# Nanobody substitutions against a Nostoc tetratricopeptide repeat protein

This site on a tetratricopeptide repeat protein from Nostoc mixes aromatic and aliphatic side chains with charged and polar ones across several helices. A binder has to cover the nonpolar surface while leaving the polar groups a partner or access to water.

Target sequence: MAIRLTDTPKVPTLTAEDFFNQGLDKQKKGDLQGAITAYTEAIRLNPNFAPAYYNRGVVRTELGDKKGAITDLQQAADIFKQQGKIEDYQKALEIINQLQK

Starting nanobody (VHH): QVQLQESGGGLVQPGGSLRLSCAASGSDTIFNSMGWYRQAPGKQRELVAAIVGSVITKYADSVKGRFTISRDNAKNTVYLQMNSLKPEDTAVYYCTASDIAPSEKYWGQGTQVTVSS

Backbone model:
Amino acid sequence: MAIRLTDTPKVPTLTAEDFFNQGLDKQKKGDLQGAITAYTEAIRLNPNFAPAYYNRGVVRTELGDKKGAITDLQQAADIFKQQGKIEDYQKALEIINQLQK
Amino acid sequence: QVQLQESGGGLVQPGGSLRLSCAASGSDTIFNSMGWYRQAPGKQRELVAAIVGSVITKYADSVKGRFTISRDNAKNTVYLQMNSLKPEDTAVYYCTASDIAPSEKYWGQGTQVTVSS
Repeated sequence: MAIRLTDTPKVPTLTAEDFFNQGLDKQKKGDLQGAITAYTEAIRLNPNFAPAYYNRGVVRTELGDKKGAITDLQQAADIFKQQGKIEDYQKALEIINQLQK
Repeated sequence: QVQLQESGGGLVQPGGSLRLSCAASGSDTIFNSMGWYRQAPGKQRELVAAIVGSVITKYADSVKGRFTISRDNAKNTVYLQMNSLKPEDTAVYYCTASDIAPSEKYWGQGTQVTVSS
């Protein structure tokens, strides 16, 4: 097994943001399962990417997965709070509150 | 660059119905939250209805059972069906759309709803 000195191939590597943007497009087009897959990949690449948790939570609500949605929205809320993004934190909490009624 | 365009306002008799529409343009993103506020003369602007995705809704107590918010994500459009209208519903109605990270809120220019005999 040999490692080349020229380092890894220069094929563009998709980022968490790239998969998040794919999720946005799929969500807008109504491909809800595809959106979940894309947001899940964004989270895998960056486990602190709050927008991906937030949007996956919203899509899970659309699909009737209330428990999964609350889990995702709570994770987004925790990250937003840690980052000092108070408005985004409050938006996530409001959705959780509506889902628990 | 994001622009919200309301339509569907007008003059209607008490007990009548109107349907407001608001289309968002200038962005290819989906707005997770959209909604409607209203402001009557001499009063503070108040929330009428909000929707997250297509299923999570919130209504002001004064409009519950009479107004229904909905949206079409493919058209980036939110609707407000207003039934059983009362004179106290007279106001300018403003469309809103919001995003997260960063938190941004956009407002339409408003559309007048007048409920009078």

All structures and binding effects described here are computed, and none is measured. Residues are numbered sequentially along each chain, without an antibody numbering scheme.

In the starting design, CDR1 meets target Gln27, Lys28, Tyr54 and Asn55. CDR2 lies across target Val58, Thr61, Glu62 and Ile95, and CDR3 reaches Pro51, Phe80, Asp88 and Lys91. Each mutant is made from and compared with the reference, the best design so far, which at first is the starting design.

## 1. Positions 30 and 52

The mutant p.Ile30Gln/p.Val52Met is predicted to bind far worse. In the reference, CDR1 Ile30 rests against target Gln27 and Lys28, and CDR2 Val52 against target Val58 and Ile95. The mutant cannot be placed reliably on the target, so its contacts are unknown and neither substitution can be blamed alone.

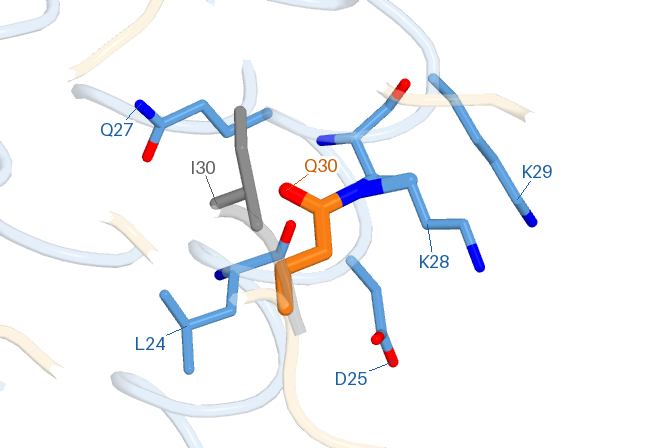
The p.Ile30Gln site near target Leu24, Gln27 and Lys28, with the old side chain gray, the new one orange and target residues blue. Only one of the repeated predictions is pictured each time, with dashes for its possible hydrogen bonds; the text follows the consensus of the predictions, so the two can differ.

## 2. Position 30

On its own, p.Ile30Asn is predicted to destabilize the complex greatly. Asparagine keeps the contact with target Lys28 but loses Gln27. Elsewhere, binder Ile56 gains target Ile95, and binder Ser103 loses its hydrogen bond to target Lys91. A small polar amide probably covers the carbon chains of Gln27 and Lys28 less well than isoleucine does.

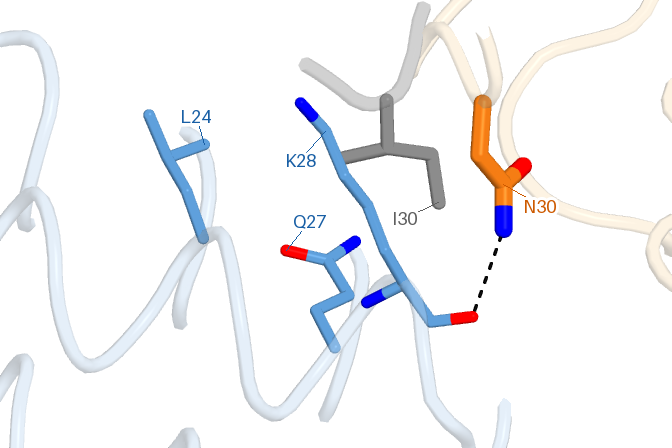
The p.Ile30Asn site with target Leu24, Gln27 and Lys28.

## 3. Position 57

With p.Thr57Ser, predicted binding is essentially unchanged, and the reference stays. CDR2 Thr57 only grazes target Gln98, and serine makes no lasting contact, so the threonine methyl group appears to contribute little.

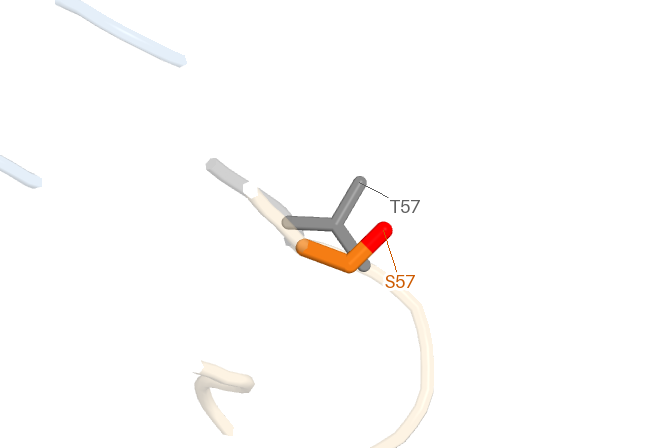
The p.Thr57Ser site, with no target residue near enough to draw.

## 4. Position 101

The substitution p.Ala101Phe is predicted to stabilize the complex and is carried forward. CDR3 Ala101 touches target Phe80 and makes a backbone hydrogen bond to Asp88. Phenylalanine instead lies against target Glu17, Phe20, Phe49 and Pro51.

Binder Thr29 also gains target Leu24, and binder Ile56 gains target Ile95. Covering the largely nonpolar patch with a ring plausibly outweighs the losses: binder Asn32 leaves target Tyr54, and binder Ser103 no longer hydrogen-bonds to target Lys91.

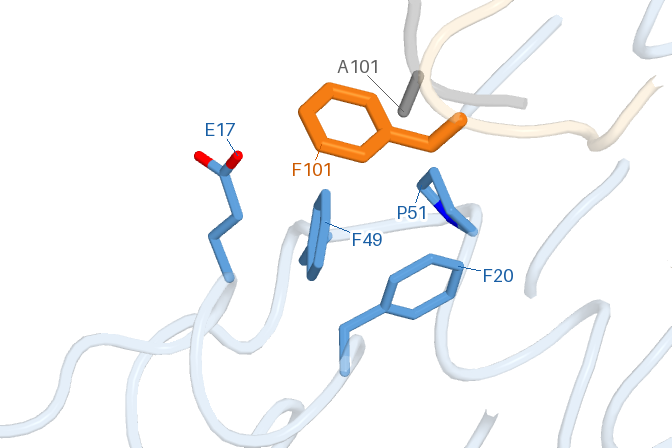
The p.Ala101Phe site with target Glu17, Phe20, Phe49 and Pro51, the old binder overlaid on the new pose.

## 5. Positions 30 and 98

The mutant p.Ile30Leu/p.Ser98Asp is predicted to bind better and becomes the reference. CDR3 Ser98 has no steady partner, whereas aspartate forms a salt bridge with target Lys91. Binder Leu30 keeps target Gln27 and Lys28 but, like binder Thr29, loses Leu24. Binder Asn32 loses its hydrogen bond to target Gln27, and binder Ile56 gains target Val58. The new charge pair is a plausible source of the gain, but neither substitution is tested alone.

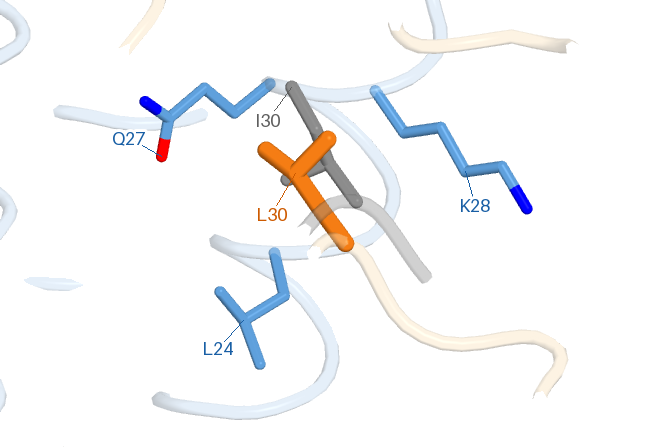
The p.Ile30Leu site with target Leu24, Gln27 and Lys28.

## 6. Positions 29 and 53

Far worse binding is predicted for p.Thr29Val/p.Gly53Lys. In the reference, CDR1 Thr29 brushes target Lys28, and CDR2 Gly53 lightly touches target Val58 and Glu62. Lysine may not fit where glycine sits, but the mutant has no dependable modelled pose, so contacts cannot settle the cause.

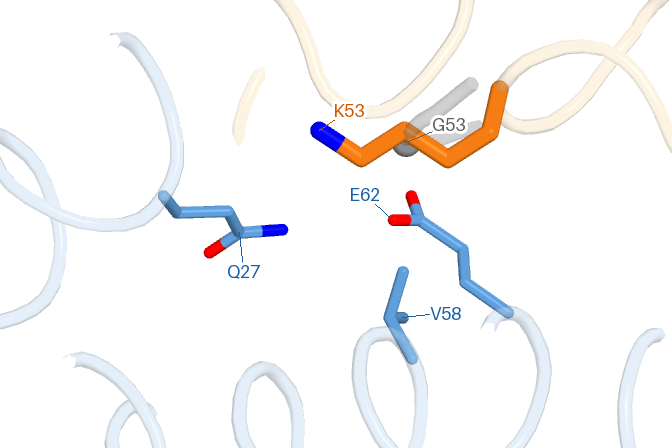
The p.Gly53Lys site with target Gln27, Val58 and Glu62.

## 7. Positions 32 and 53

Together, p.Asn32Leu/p.Gly53Leu are predicted to destabilize the complex severely. In CDR1, Leu32 trades asparagine's hydrogen bond to target Asn55 for contact with Tyr54. Binder Leu53 presses against target Val58 and Glu62, while neighboring binder Ser54 loses its backbone hydrogen bond to Glu62. The added nonpolar contact apparently fails to repay the lost hydrogen bonds, though each substitution's share is unknown.

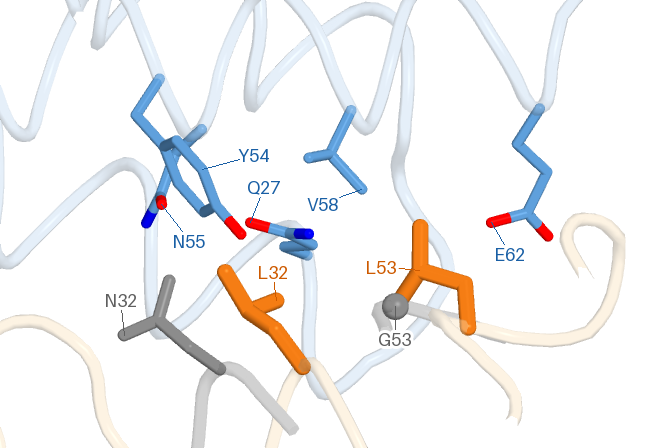
The p.Asn32Leu/p.Gly53Leu sites with target Gln27, Tyr54, Asn55, Val58 and Glu62.

## 8. Positions 30 and 102

The mutant p.Leu30Trp/p.Pro102Lys is predicted to bind better, and both substitutions enter the reference. Tryptophan spans target Leu24 as well as Gln27 and Lys28. Binder Asn32 recovers its hydrogen bond to Gln27, and framework Asn73 reaches Lys28. In exchange, binder Asp28 loses a backbone hydrogen bond to target Lys28, and binder Phe101 loses target Pro51.

The broad indole ring seems to suit this helix face. Neither proline nor lysine at CDR3 position 102 holds a target contact, but removing proline could alter the loop, so the credit belongs to the pair.

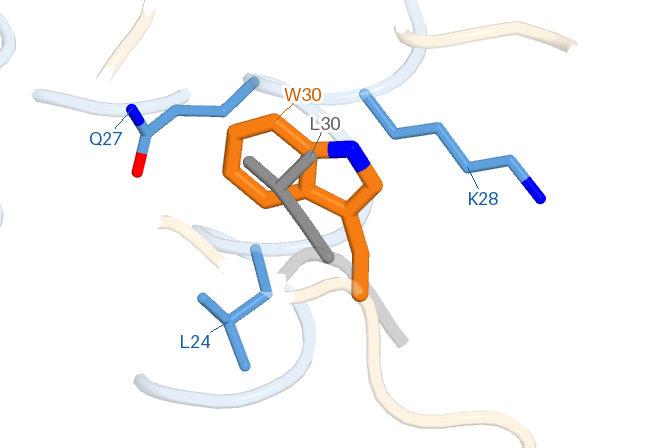
The p.Leu30Trp site with target Leu24, Gln27 and Lys28.

## 9. Position 100

The substitution p.Ile100Phe is predicted to destabilize the complex greatly. CDR3 Ile100 sits among target Pro51, Tyr54, Phe80 and Asp88, and phenylalanine exchanges the Phe80 contact for Lys91. Binder Phe101 loses target Phe20, binder Ser103 loses its hydrogen bond to target Asp88, and binder Lys105 approaches the like charge of target Lys91. The ring is probably the wrong shape for this pocket and displaces the loop.

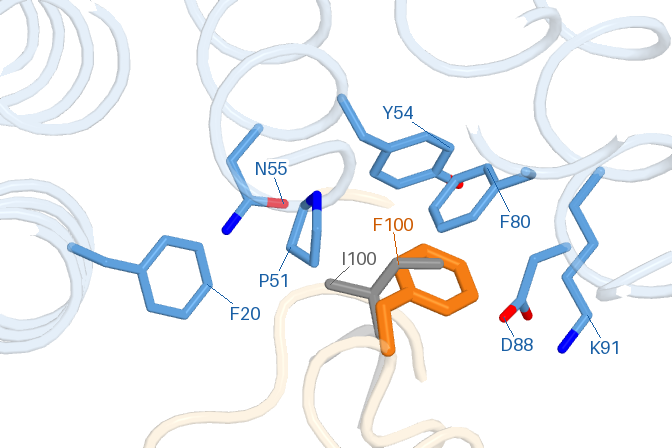
The p.Ile100Phe site with target Pro51, Tyr54, Phe80, Asp88 and Lys91.

## 10. Positions 56 and 57

Worse binding is predicted for p.Ile56Phe/p.Thr57Gly. CDR2 Ile56 covers target Val58, Thr61 and Ile95, whereas phenylalanine meets Ile95 and Gln98. Glycine drops the backbone hydrogen bond that binder Thr57 makes to Gln98 in this reference. A poorly seated ring, a more flexible backbone or both could be responsible.

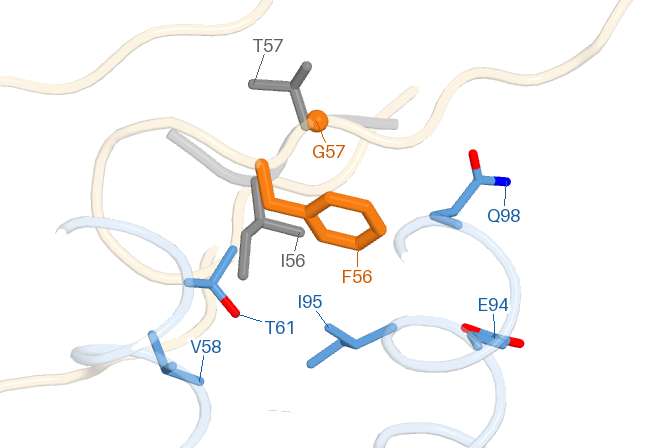
The p.Ile56Phe/p.Thr57Gly sites with target Val58, Thr61, Ile95 and Gln98.

## 11. Positions 30 and 55

The mutant p.Trp30Tyr/p.Val55Thr is predicted to bind about as well as the reference and is not kept. Tyrosine covers target Leu24, Gln27 and Lys28 as tryptophan does, suggesting that either ring serves. In CDR2, Thr55 touches target Glu62 more lightly than valine does, and binder Ile56 loses target Val58, with no evident net cost.

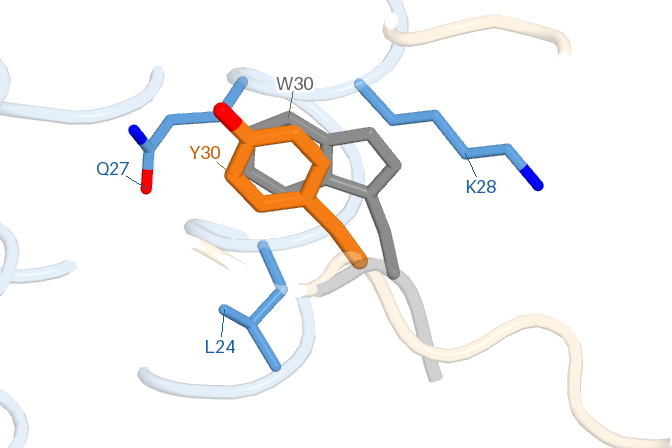
The p.Trp30Tyr site with target Leu24, Gln27 and Lys28.

## 12. Positions 52 and 101

With p.Val52Ile/p.Phe101Leu, the predicted stability of the complex hardly moves, and the reference stands. Binder Ile52 keeps valine's contact with target Val58 and adds Ile95. Binder Leu101 meets target Glu17, Phe20 and Phe49, like phenylalanine. Both substitutions preserve nonpolar character, which may explain the tolerance.

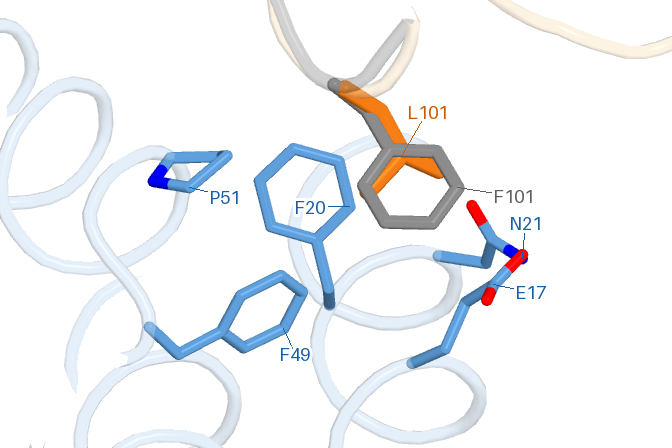
The p.Phe101Leu site of the double mutant with target Glu17, Phe20, Phe49 and Pro51.

## 13. Position 101

Alone, p.Phe101Leu is predicted to leave binding much the same, so phenylalanine stays. Leucine again retains target Glu17, Phe20 and Phe49. Given the earlier gain over alanine, this patch seems to reward nonpolar bulk without requiring an aromatic ring.

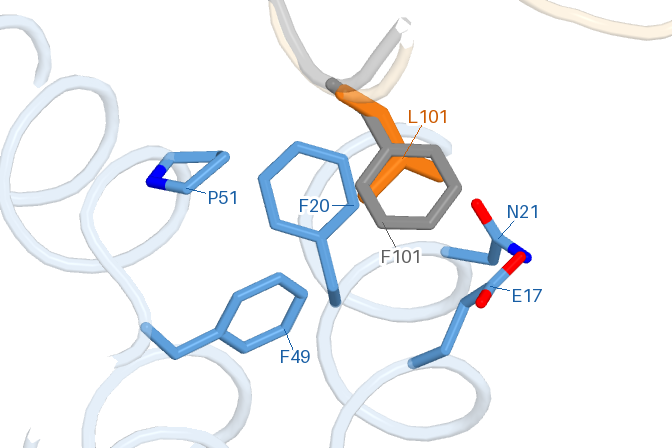
The p.Phe101Leu site with target Glu17, Phe20, Asn21, Phe49 and Pro51.

## 14. Position 103

The substitution p.Ser103Leu is predicted to destabilize the complex. CDR3 Ser103 hydrogen-bonds to target Asp88, while leucine, lacking a hydroxyl, leans on target Lys85. Binder Ile100 also loses Asp88, binder Thr57 loses its backbone hydrogen bond to target Gln98, and binder Lys105 nears target Lys91. Serine's hydrogen bond may help hold the loop in place.

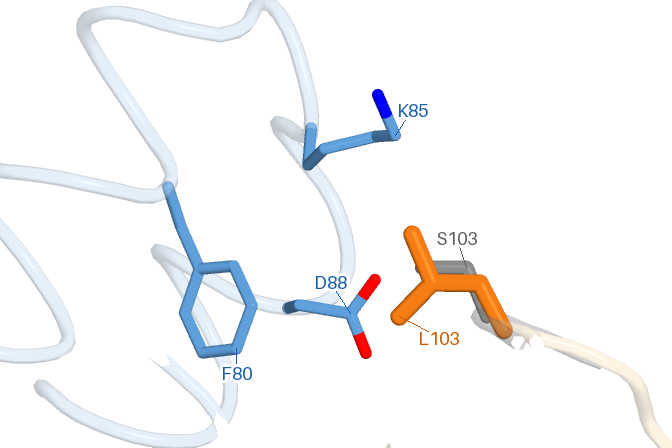
The p.Ser103Leu site with target Phe80, Lys85 and Asp88.

## 15. Positions 29 and 53

The mutant p.Thr29Val/p.Gly53Arg is predicted to bind far worse. Binder position 29 has no stable contact before or after. Where glycine only skims target Val58 and Glu62, arginine lies against both, forms a salt bridge with Glu62 and hydrogen-bonds to the backbone of target Gln27. Binder Ser103 gains target Lys85, and binder Lys105 pairs with target Glu87 but also nears Lys91.

These gains do not explain the result, but the losses may. Binder Ser54 loses its backbone hydrogen bond to Glu62, as it does beside Leu53, and binder Ile56 and Asn73 lose target Val58 and Lys28, respectively. A bulky residue at 53 probably unseats CDR2, although no mutant isolates it.

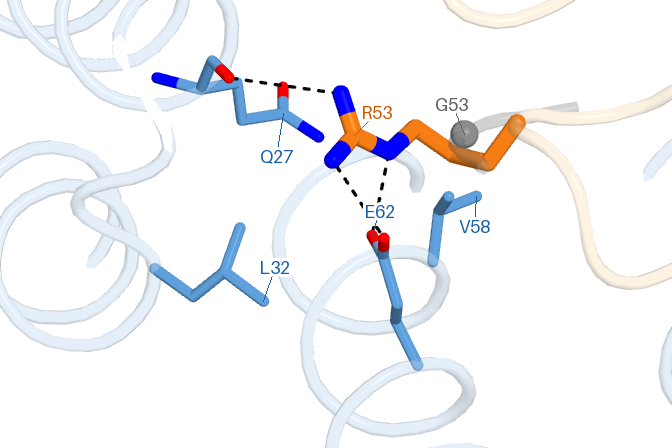
The p.Gly53Arg site with target Gln27, Leu32, Val58 and Glu62.

## 16. Position 100

Predicted binding is worse with p.Ile100Gln. Glutamine keeps target Tyr54 and Asp88 and adds a hydrogen bond to Asp88, but gives up Pro51 and Phe80. Binder Phe101 also loses target Phe20. As with phenylalanine here, the loss of Phe80 and Phe20 suggests that isoleucine's compact nonpolar shape both fills the pocket and positions its neighbor.

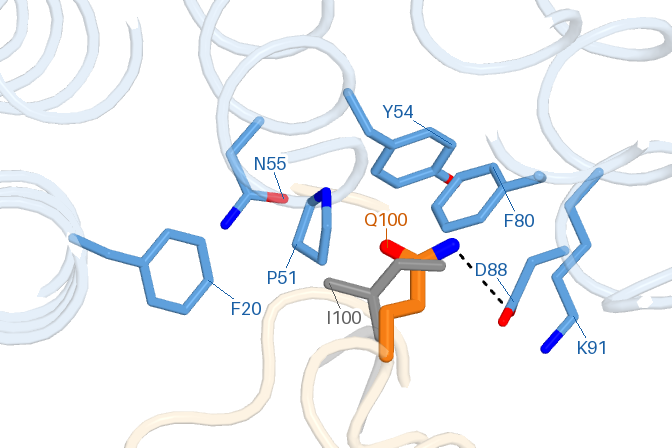
The p.Ile100Gln site with target Phe20, Pro51, Tyr54, Phe80 and Asp88.

## 17. Positions 56 and 103

The pair p.Ile56Leu/p.Ser103Asp is predicted to destabilize the complex. Binder Leu56 retains target Val58, Thr61 and Ile95, though adjacent Thr57 loses its backbone hydrogen bond to target Gln98. Binder Asp103 replaces serine's hydrogen bond to target Asp88 with a nearby negative charge. Repulsion is a likely contributor, but a cost from leucine cannot be excluded.

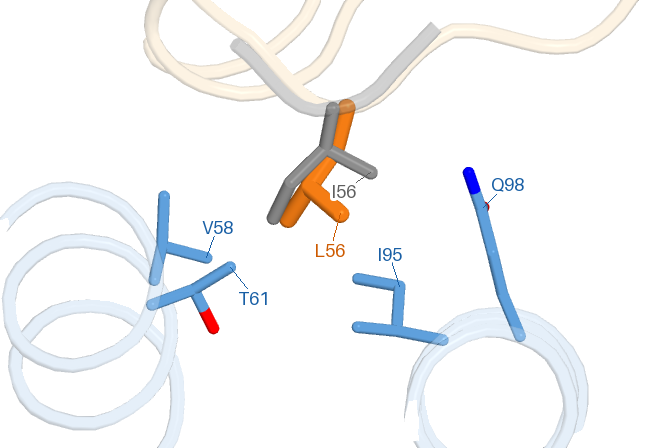
The p.Ile56Leu site with target Val58, Thr61, Ile95 and Gln98.

## 18. Positions 56 and 103

For p.Ile56Val/p.Ser103Thr, the prediction is far worse binding. The shorter binder Val56 keeps target Thr61 and Ile95 but loses Val58. Binder Thr103, despite its hydroxyl, loses the hydrogen bond to target Asp88 and only brushes it and Lys85. Binder Phe101 regains target Pro51. Either substitution may hurt, and these modest contact changes do not fully explain so large an effect.

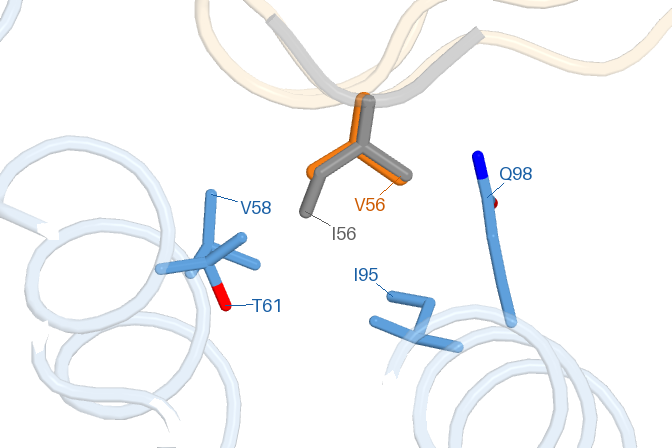
The p.Ile56Val site with target Val58, Thr61, Ile95 and Gln98.

## The final design

The best design is mutant 8, which carries p.Ile30Trp/p.Ser98Asp/p.Ala101Phe/p.Pro102Lys relative to the start. It is predicted to bind far better than the starting nanobody, and its interface is modelled with confidence.

Final sequence: QVQLQESGGGLVQPGGSLRLSCAASGSDTWFNSMGWYRQAPGKQRELVAAIVGSVITKYADSVKGRFTISRDNAKNTVYLQMNSLKPEDTAVYYCTADDIFKSEKYWGQGTQVTVSS

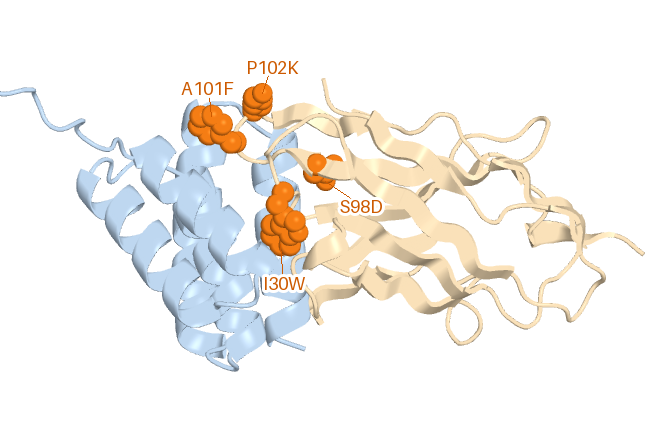
The final complex, with the target pale blue, the binder pale orange and side chains that differ from the start as orange spheres.

## What this target wants from a binder

The predictions favor nonpolar anchors fitted to separate patches. Binder position 30 suits a broad side chain, tryptophan or tyrosine, over target Leu24, Gln27 and Lys28. Position 101 suits phenylalanine or leucine against target Phe20 and Phe49. Position 100 prefers isoleucine among target Pro51, Tyr54 and Phe80. Isoleucine is also the best-supported choice at 56, across target Val58, Thr61 and Ile95, although its replacements all come paired with other substitutions.

Around these anchors, the favored design pairs polar groups: binder Asn32 with target Gln27 and Asn55, binder Ser54 with target Glu62, binder Lys58 with target Glu94, binder Asp98 with target Lys91, and binder Ser103 with target Asp88.

The predictions disfavor a small polar amide at binder position 30, phenylalanine or glutamine at 100, and leucine at 103. Double mutants also argue against bulky replacements for Gly53 and against aspartate or threonine at 103. A side chain that gains contacts of its own can still lower predicted binding when its neighbors lose theirs.